Substitutions in a minibinder against a Rieske (2Fe-2S) protein

The binder covers a patch of strands and loops on a Rieske (2Fe-2S) protein from the Bacteroidota/Chlorobiota group, a surface that mixes aromatic side chains with charged and polar ones. It has 92 residues and faces the target with helices 1 and 4. All structures and outcomes here are computed predictions, and none has been tested experimentally.

Target: MSVKIGDRIFENGKEFIAVEFTSNLSENKGTLIRLGEEIEKQVALFRHQGKLFCLSNICPHRHQPSIYRGYVENGCVTCPEHFWTYRLDTGENINQKQGIKKLKTYEVIEKDGVILIHIDYFEKPK

Starting design: SKRKIKAIKEMNRELIKINRLINENEDLPEEEMEKFAEEVKGKLREALLEFFKKMGISPSEIDEEEFKDMKVEDARMAMRLIFEKLLELLNN

A model of the two together, with the target as the first chain:
């Protein structure tokens, strides 16, 4: 196996990016992945109950880069800044009394000991 | 141990509940905020006492002077620090 972190791999009809080795993830502990200089290009990886999840690291409440430090329980992650809780699978705020936007999620798979994520790549005009 | 891990998770859940209460009352009039702050402080003190009991920590470790003039904002900061420390314990 020769997949390297940063490699682009075509899988399931989509382009994925190799971002981390599976052996470096701990159950219920978030791992921060920076995909570029832009603040929005931060994601948090989680393994919870044997499943992988990838979410934006930017909490939508006050735009804090804090999701990777969140507490994981019962399929959800709680941001430590203001304790808003989001579903790992959908990013939806489980207590949406005030119209808080959901946390963005990304497709993630594991292949040959490597974690791959599909990120909409934004090559935008300035 | 499993018993200590359970106590930590219970404390995390209490912190989440208290913060939910704060989030639901962010728009209270100033004249009502002092009474609300006393409610928040009471809930936090009670949660800490229960957690210390379950962890075998003396309740005298609670610094009552910090609670004396604690505003809601101060309580939120304290709970954030406690929450992060508890996560460190869970990850060890």
């Amino acid at each position: 196996m020769s997949v390297k972190i940063g490699d682009r791999i075509f899988e399931n009809g989509k382009e994925f990016i190799a971002v981390e080795f599976t052996s470096n993830l701990s159950e219920n502990k978030g791992t921060l992945i920076r995909l570029g200089e832009e603040i929005e290009k931060q994601v948090a990886l989680f393994r919870h109950q044997g499943k992988l999840f990838c979410l934006s690291n930017i909490c939508p409440h006050r735009h804090q880069p804090s999701i990777y430090r969140g507490y994981v329980e019962n399929g959800c992650v709680t941001c430590p800044e203001h304790f808003w809780t989001y579903r790992l699978d959908t990013g939806e705020n489980i207590n949406q009394k005030q119209g808080i936007k959901k946390l963005k999620t990304y497709e993630v798979i594991e292949k040959d000991g490597v974690i791959l994520i599909h990120i909409d790549y934004f090559e935008k005009p300035k | 141990s499993k018993r200590k891990i359970k106590a930590i998770k219970e404390m995390n859940r209490e912190l989440i509940k208290i913060n939910r209460l704060i989030n639901e009352n962010e728009d209270l009039p100033e004249e009502e905020m002092e009474k609300f702050a006393e409610e928040v402080k009471g809930k936090l003190r009670e949660a800490l006492l229960e957690f210390f009991k379950k962890m075998g920590i003396s309740p005298s470790e609670i610094d009552e002077e910090e609670f004396k003039d604690m505003k809601v904002e101060d309580a939120r900061m304290a709970m954030r620090l406690i929450f992060e420390k508890l996560l460190e314990l869970l990850n060890n």

Residues belong to the binder unless labelled as the target's. Each mutant is made from, and compared with, the best design so far.

(1) N12M replaces a helix 1 asparagine that rests against target Y71. The result is a predicted gain, and the substitution is kept. Methionine touches the same tyrosine, and its flexible, nonpolar side chain probably suits the ring better than an amide does.

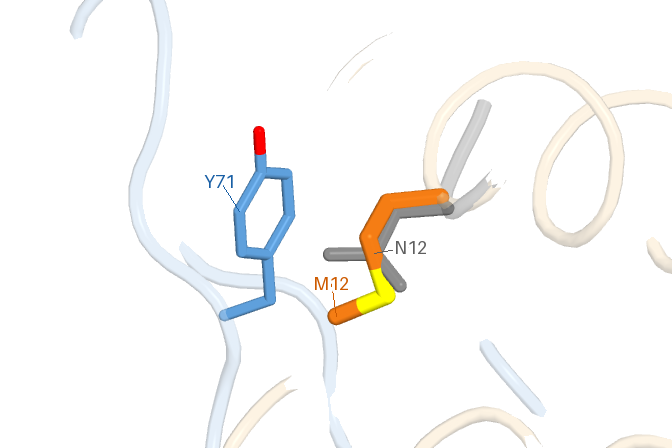
N12M beside target Y71, with the old side chain gray, the new one orange and target residues blue. Here and below, any dashes link polar atoms that lie close in one sampled model; a bond that most other predictions lack is treated as absent in the text.

(2) R13N/L90F changes an arginine in helix 1 that forms a salt bridge with target E73 and a leucine in helix 4 that lies against target Y71. A large predicted loss follows. The binder has no reliable placement, so new contacts cannot be read. Losing the charge pair or crowding the tyrosine could each be responsible.

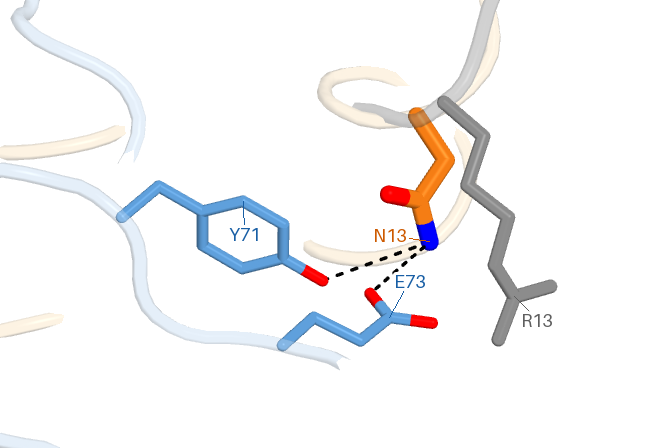
R13N with target Y71 and E73.

(3) N19G/P29D/E61A removes a helix 1 side chain that contacts target F83 and alters two loop residues with no persistent target contact. This is a predicted gain, and all three are carried forward. G19 only grazes target H82 and F83, and the loop positions stay off the interface. The contacts do not explain the gain or single out a substitution.

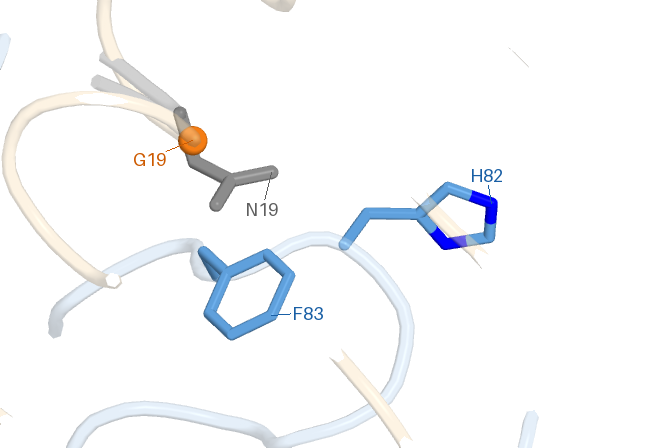
N19G with target H82 and F83.

(4) I16S/N91Q alters I16, which sits on target Y71 and T78, and N91, which touches target K29. The pair gives a large predicted loss. Q91 still reaches the lysine, but S16 merely brushes target T78 and F83, and L87 loses contact with target R69. Reduced nonpolar packing at 16 is a plausible cause, though it is not isolated here.

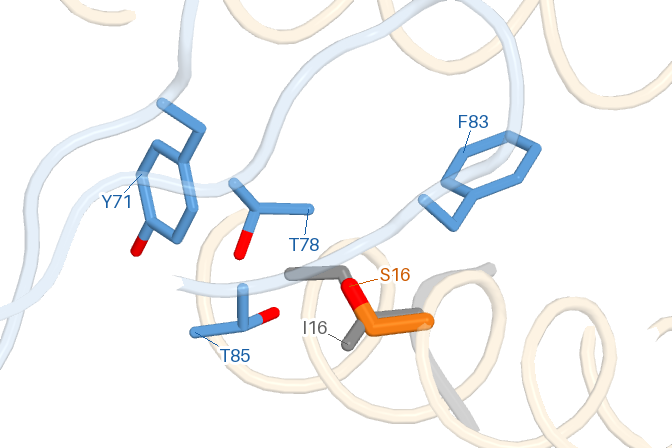
I16S with target Y71, T78, F83 and T85.

(5) R13K/R80Y/F83L changes the arginines paired with target E73 and E81, along with binder F83, which nestles against target Y71, P80 and F83. The predicted loss is large, and no dependable binding position emerges. Removing a positive charge and an aromatic ring together may weaken helix 4's hold, but the effects cannot be separated.

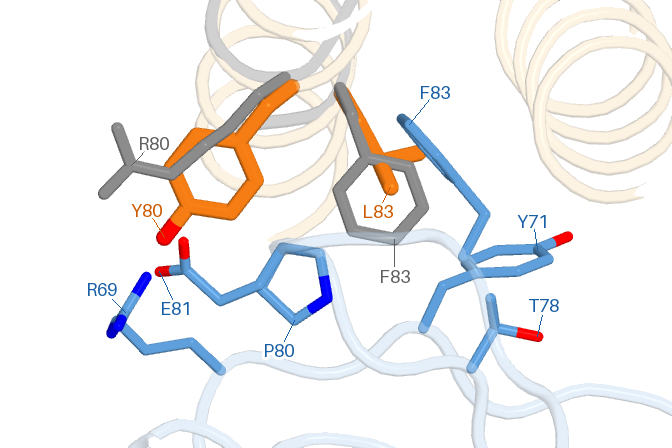
F83L and R80Y, laid onto the earlier design's pose, with target R69, Y71, T78, P80, E81 and F83.

(6) E84R reverses the charge of a helix 4 glutamate that pairs with target R69 but also lies near the like-charged target E81. The prediction is essentially unchanged, and E84 stays. R84 makes no lasting contact, while R80 picks up target F83. The original salt bridge seems to be worth little, perhaps because nearby repulsion offsets it.

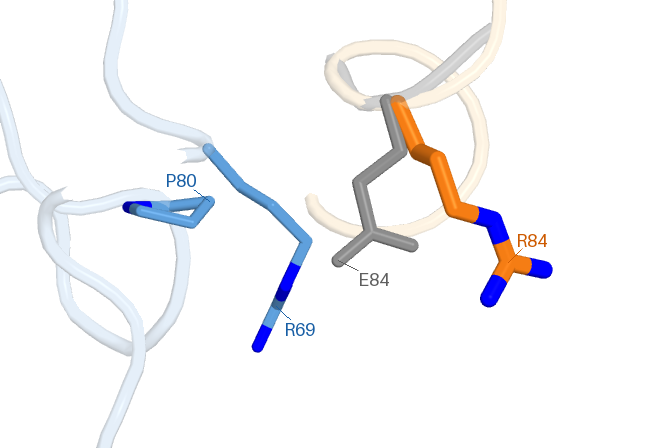
E84R with target R69 and P80.

(7) N23L/R80K/L90K replaces N23, which hydrogen-bonds to the backbone of target H82, touches target W84 and bonds through its own backbone to target K97. It also changes R80 at target E81 and L90 at target Y71. The outcome is a large predicted loss. L23 touches target H82 and W84 without the hydrogen bonds, while both lysines retain their predecessors' contacts. Lost polar bonding at 23 or a charge beside the tyrosine may be to blame.

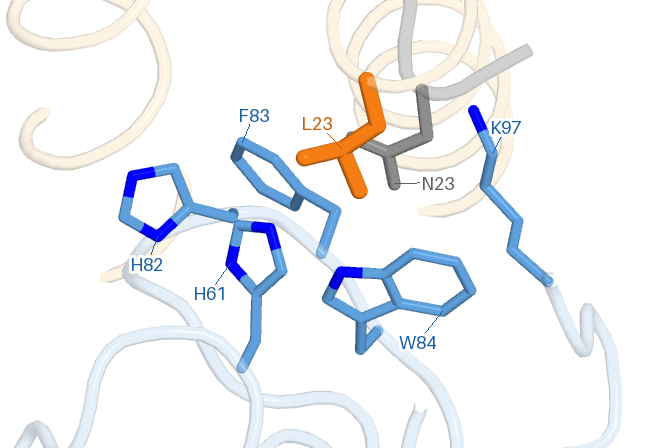
N23L with target H61, H82, F83, W84 and K97.

(8) G19V/N23W/R76N enlarges G19, which skims target H82 and F83, and the hydrogen-bonding N23, and shortens R76, which leans on target H82. Together they bring a large predicted loss. The model cannot place the binder with confidence. Added bulk on successive turns of helix 1 may leave too little room for the target.

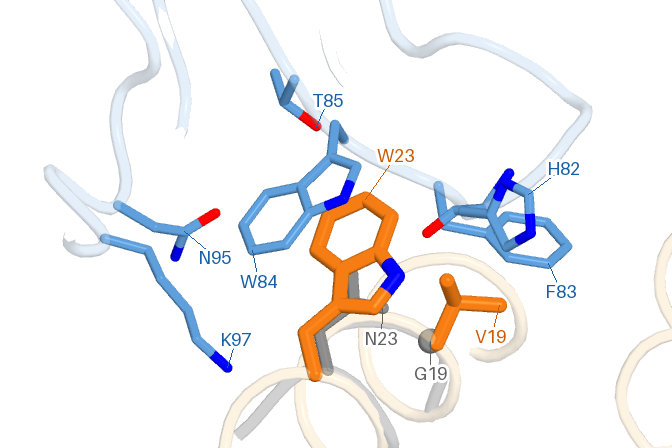
N23W and G19V, laid onto the earlier design's pose, with target H82, F83, W84, T85, N95 and K97.

(9) R13F/F83Y changes the partner of target E73 and adds a hydroxyl to the ring set among target Y71, P80 and F83. There is a predicted loss. F13 lies against target Y71 and E73 with no salt bridge, and Y83 hydrogen-bonds to the backbone of target R69 and Y71. Helix 1 gains some contacts, but L87 and L90 leave target Y71 and N23 leaves target W84. The new bonds apparently do not repay what is given up.

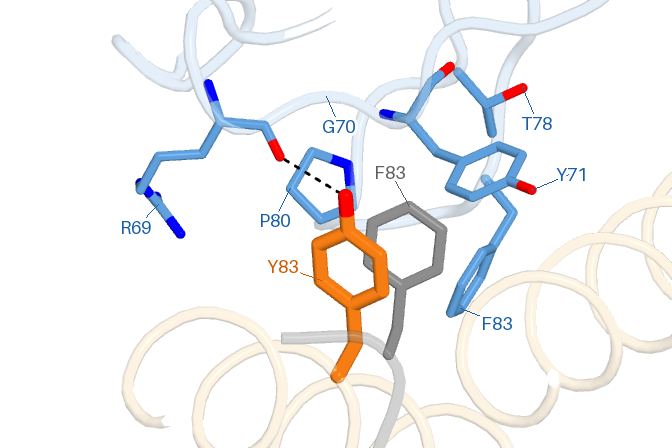
F83Y with target R69, G70, Y71, T78, P80 and F83.

(10) R20G removes a helix 1 side chain that touches target N95. Neither a gain nor a loss is predicted, and R20 is retained. G20 has no regular contact and L87 slips off target R69, which suggests that both interactions are dispensable.

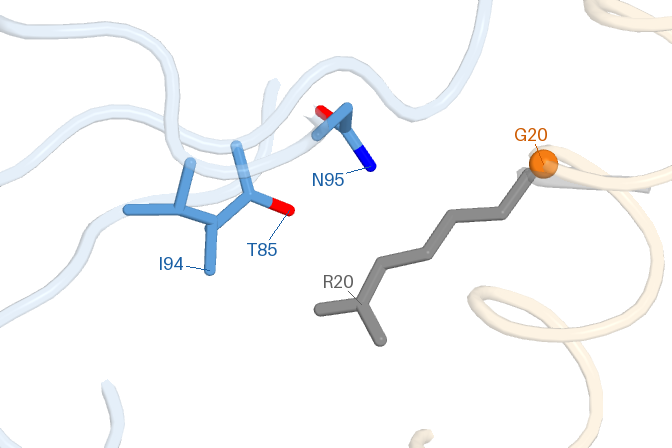
R20G with target T85, I94 and N95.

(11) F83L/E84S replaces the ring that meets target Y71, P80 and F83 and the glutamate paired with target R69. A large loss is predicted, with no trustworthy arrangement of the complex. Since mutant 6 tolerates losing E84, suspicion falls on F83L, also present in mutant 5. Leucine may be unable to fill the space of a flat ring.

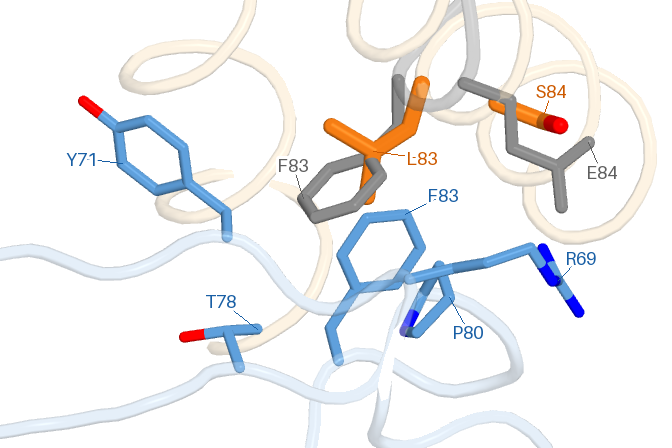
F83L and E84S with target R69, Y71, T78, P80 and F83.

(12) R13K/R20E/M79I alters residues contacting target E73, N95 and F83, respectively. This mutant shows a large predicted loss. K13 preserves the salt bridge and I79 still meets target F83, while E20 only brushes target N95 and Q98. Elsewhere, I16, N23 and L87 lose target Y71, W84 and R69, respectively. The interface seems to loosen broadly, with no single cause evident.

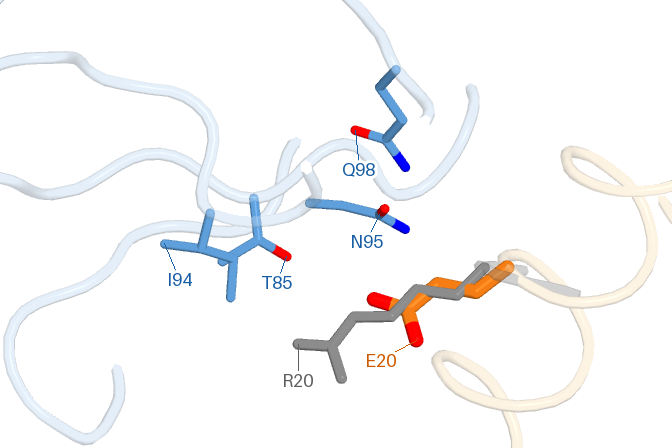
R20E with target T85, I94, N95 and Q98.

(13) I16Q replaces the isoleucine lying across target Y71 and T78. On its own it produces a large predicted loss. Q16 touches and hydrogen-bonds to target T78 but lacks the tyrosine contact, and L87 loses target R69. Taken with mutant 4, this suggests that position 16 needs nonpolar bulk, for which a hydrogen bond is a poor exchange.

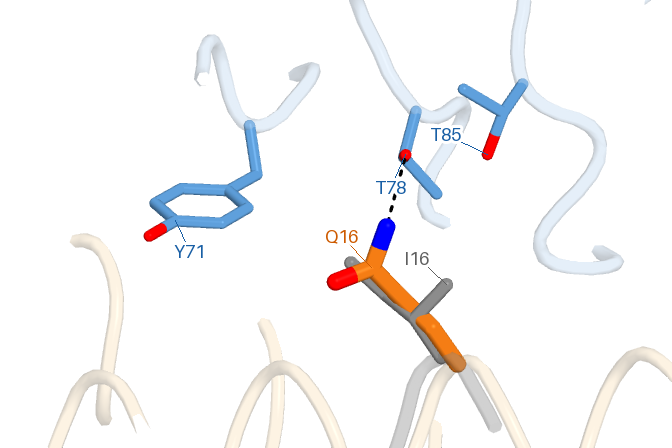
I16Q with target Y71, T78 and T85.

(14) N23E/E84R changes the asparagine bonded to the backbone of target H82 and the glutamate paired with target R69. The predicted outcome is about level, and neither is adopted. E23 touches target H82 and hydrogen-bonds to target W84, R84 lies near the like-charged target R69, and R80 gains hydrogen bonds to target E81 and H82. These new bonds may make up for the old ones.

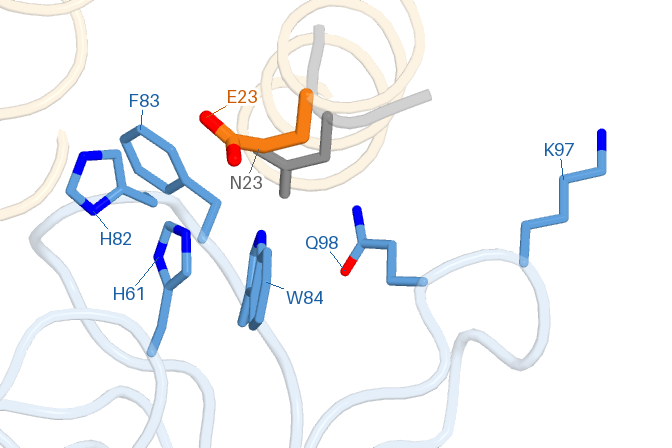
N23E with target H61, H82, F83, W84, K97 and Q98.

(15) E84S/L87W replaces the same glutamate and a helix 4 leucine that rests on target R69 and Y71. The pair yields a predicted gain and is carried forward. S84 has no persistent contact. W87 lies against target K29 and R69 and hydrogen-bonds to the backbone of target R69 and G70, while K9 now meets target Y71. The indole, offering both a broad face and an NH donor, is the likelier contributor, although it is not tested alone.

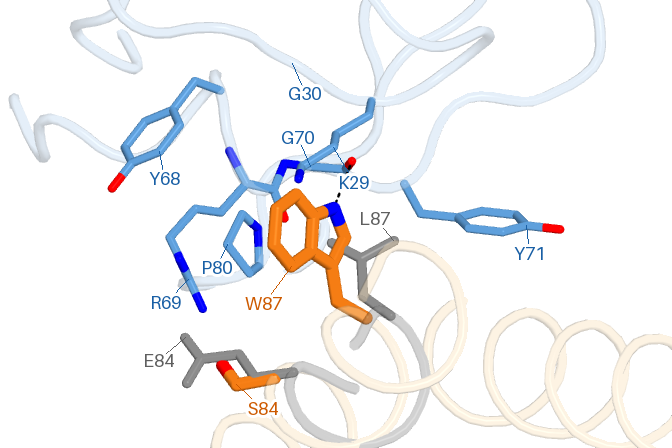
L87W and E84S with target K29, G30, Y68, R69, G70, Y71 and P80.

(16) G19A/E24M/R80G changes a glycine that skims target F83, a glutamate that by now has no regular contact, and the arginine paired with target E81. The result is a large predicted loss. A19 meets target F83, M24 grazes target K97, G80 only grazes target P80 and F83, and N23 loses its backbone bond to target Q98. The missing salt bridge is a likely factor, and glycine may also destabilize helix 4.

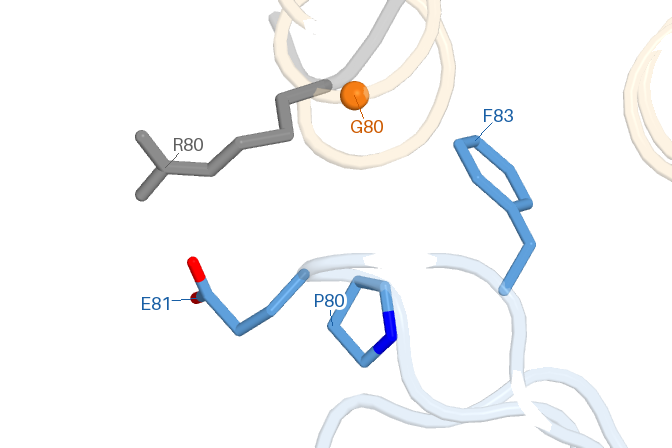
R80G with target P80, E81 and F83.

(17) K9E/R76A alters the residues resting on target Y71 and H82, respectively. A predicted loss results. E9 still touches the tyrosine, A76 makes no steady contact, and R20 gains a hydrogen bond to target T85, while N23 loses target W84 and Q98. Either the charge reversal or the shortened side chain could have disturbed the fit.

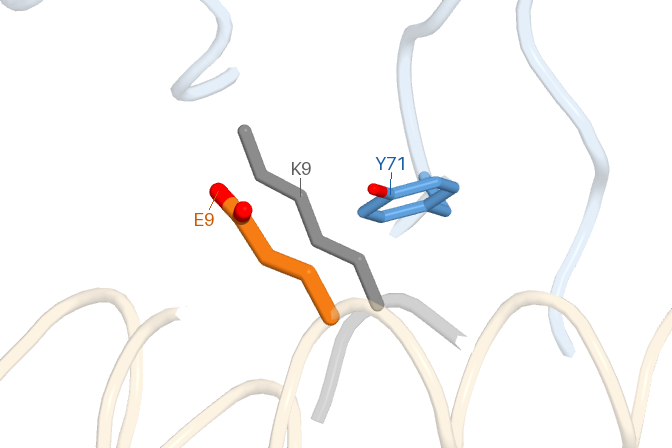
K9E with target Y71.

(18) R76K replaces the arginine against target H82 with another basic residue. The prediction shows no appreciable change, and R76 stays. K76 has no lasting contact, and N23 loses its backbone bond to target Q98. Neither interaction appears essential, so their loss alone probably does not explain mutant 17.

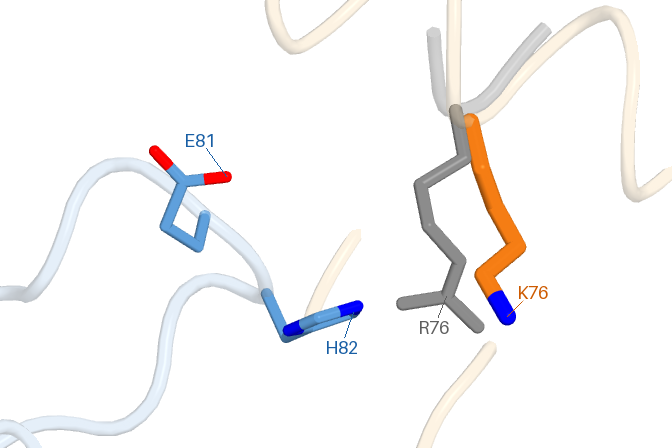
R76K with target E81 and H82.

The best design overall is mutant 15, which carries N12M/N19G/P29D/E61A/E84S/L87W. It shows a large predicted gain over the starting design, and its interface is modelled with confidence.

Final design: SKRKIKAIKEMMRELIKIGRLINENEDLDEEEMEKFAEEVKGKLREALLEFFKKMGISPSAIDEEEFKDMKVEDARMAMRLIFSKLWELLNN

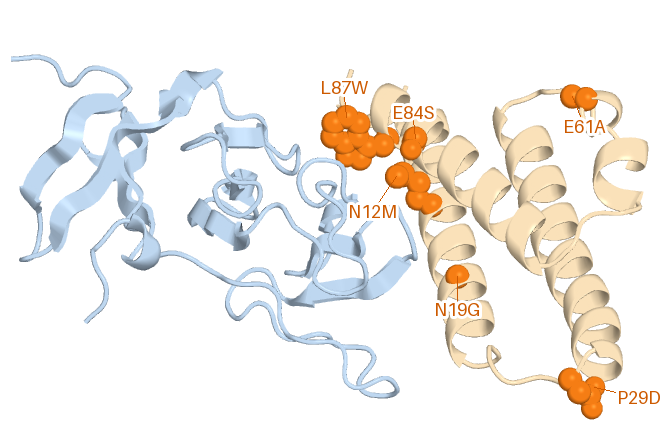
The final complex, with the target pale blue, the binder pale orange and side chains that differ from the start as orange spheres.

For this target, the predictions favor nonpolar packing around target Y71, T78 and P80. Methionine at 12 and isoleucine at 16 have the most direct support, since each position is tested alone. Evidence from combined substitutions favors phenylalanine at 83, leucine at 90, and tryptophan at 87 alongside serine at 84, with the indole reaching the backbone of target R69 and G70. Arginines at 13 and 80, facing target E73 and E81, are worth keeping: every mutant that changes either shows a predicted loss, though always with other substitutions present. Near target H82 and W84, the predictions favor a hydrogen-bonding residue at 23 and, less certainly, glycine at 19. Positions 20, 76 and 84 each tolerate losing their contact. The changes to avoid are polar residues at 16, leucine at 83, and bulky nonpolar residues at 19 and 23 together.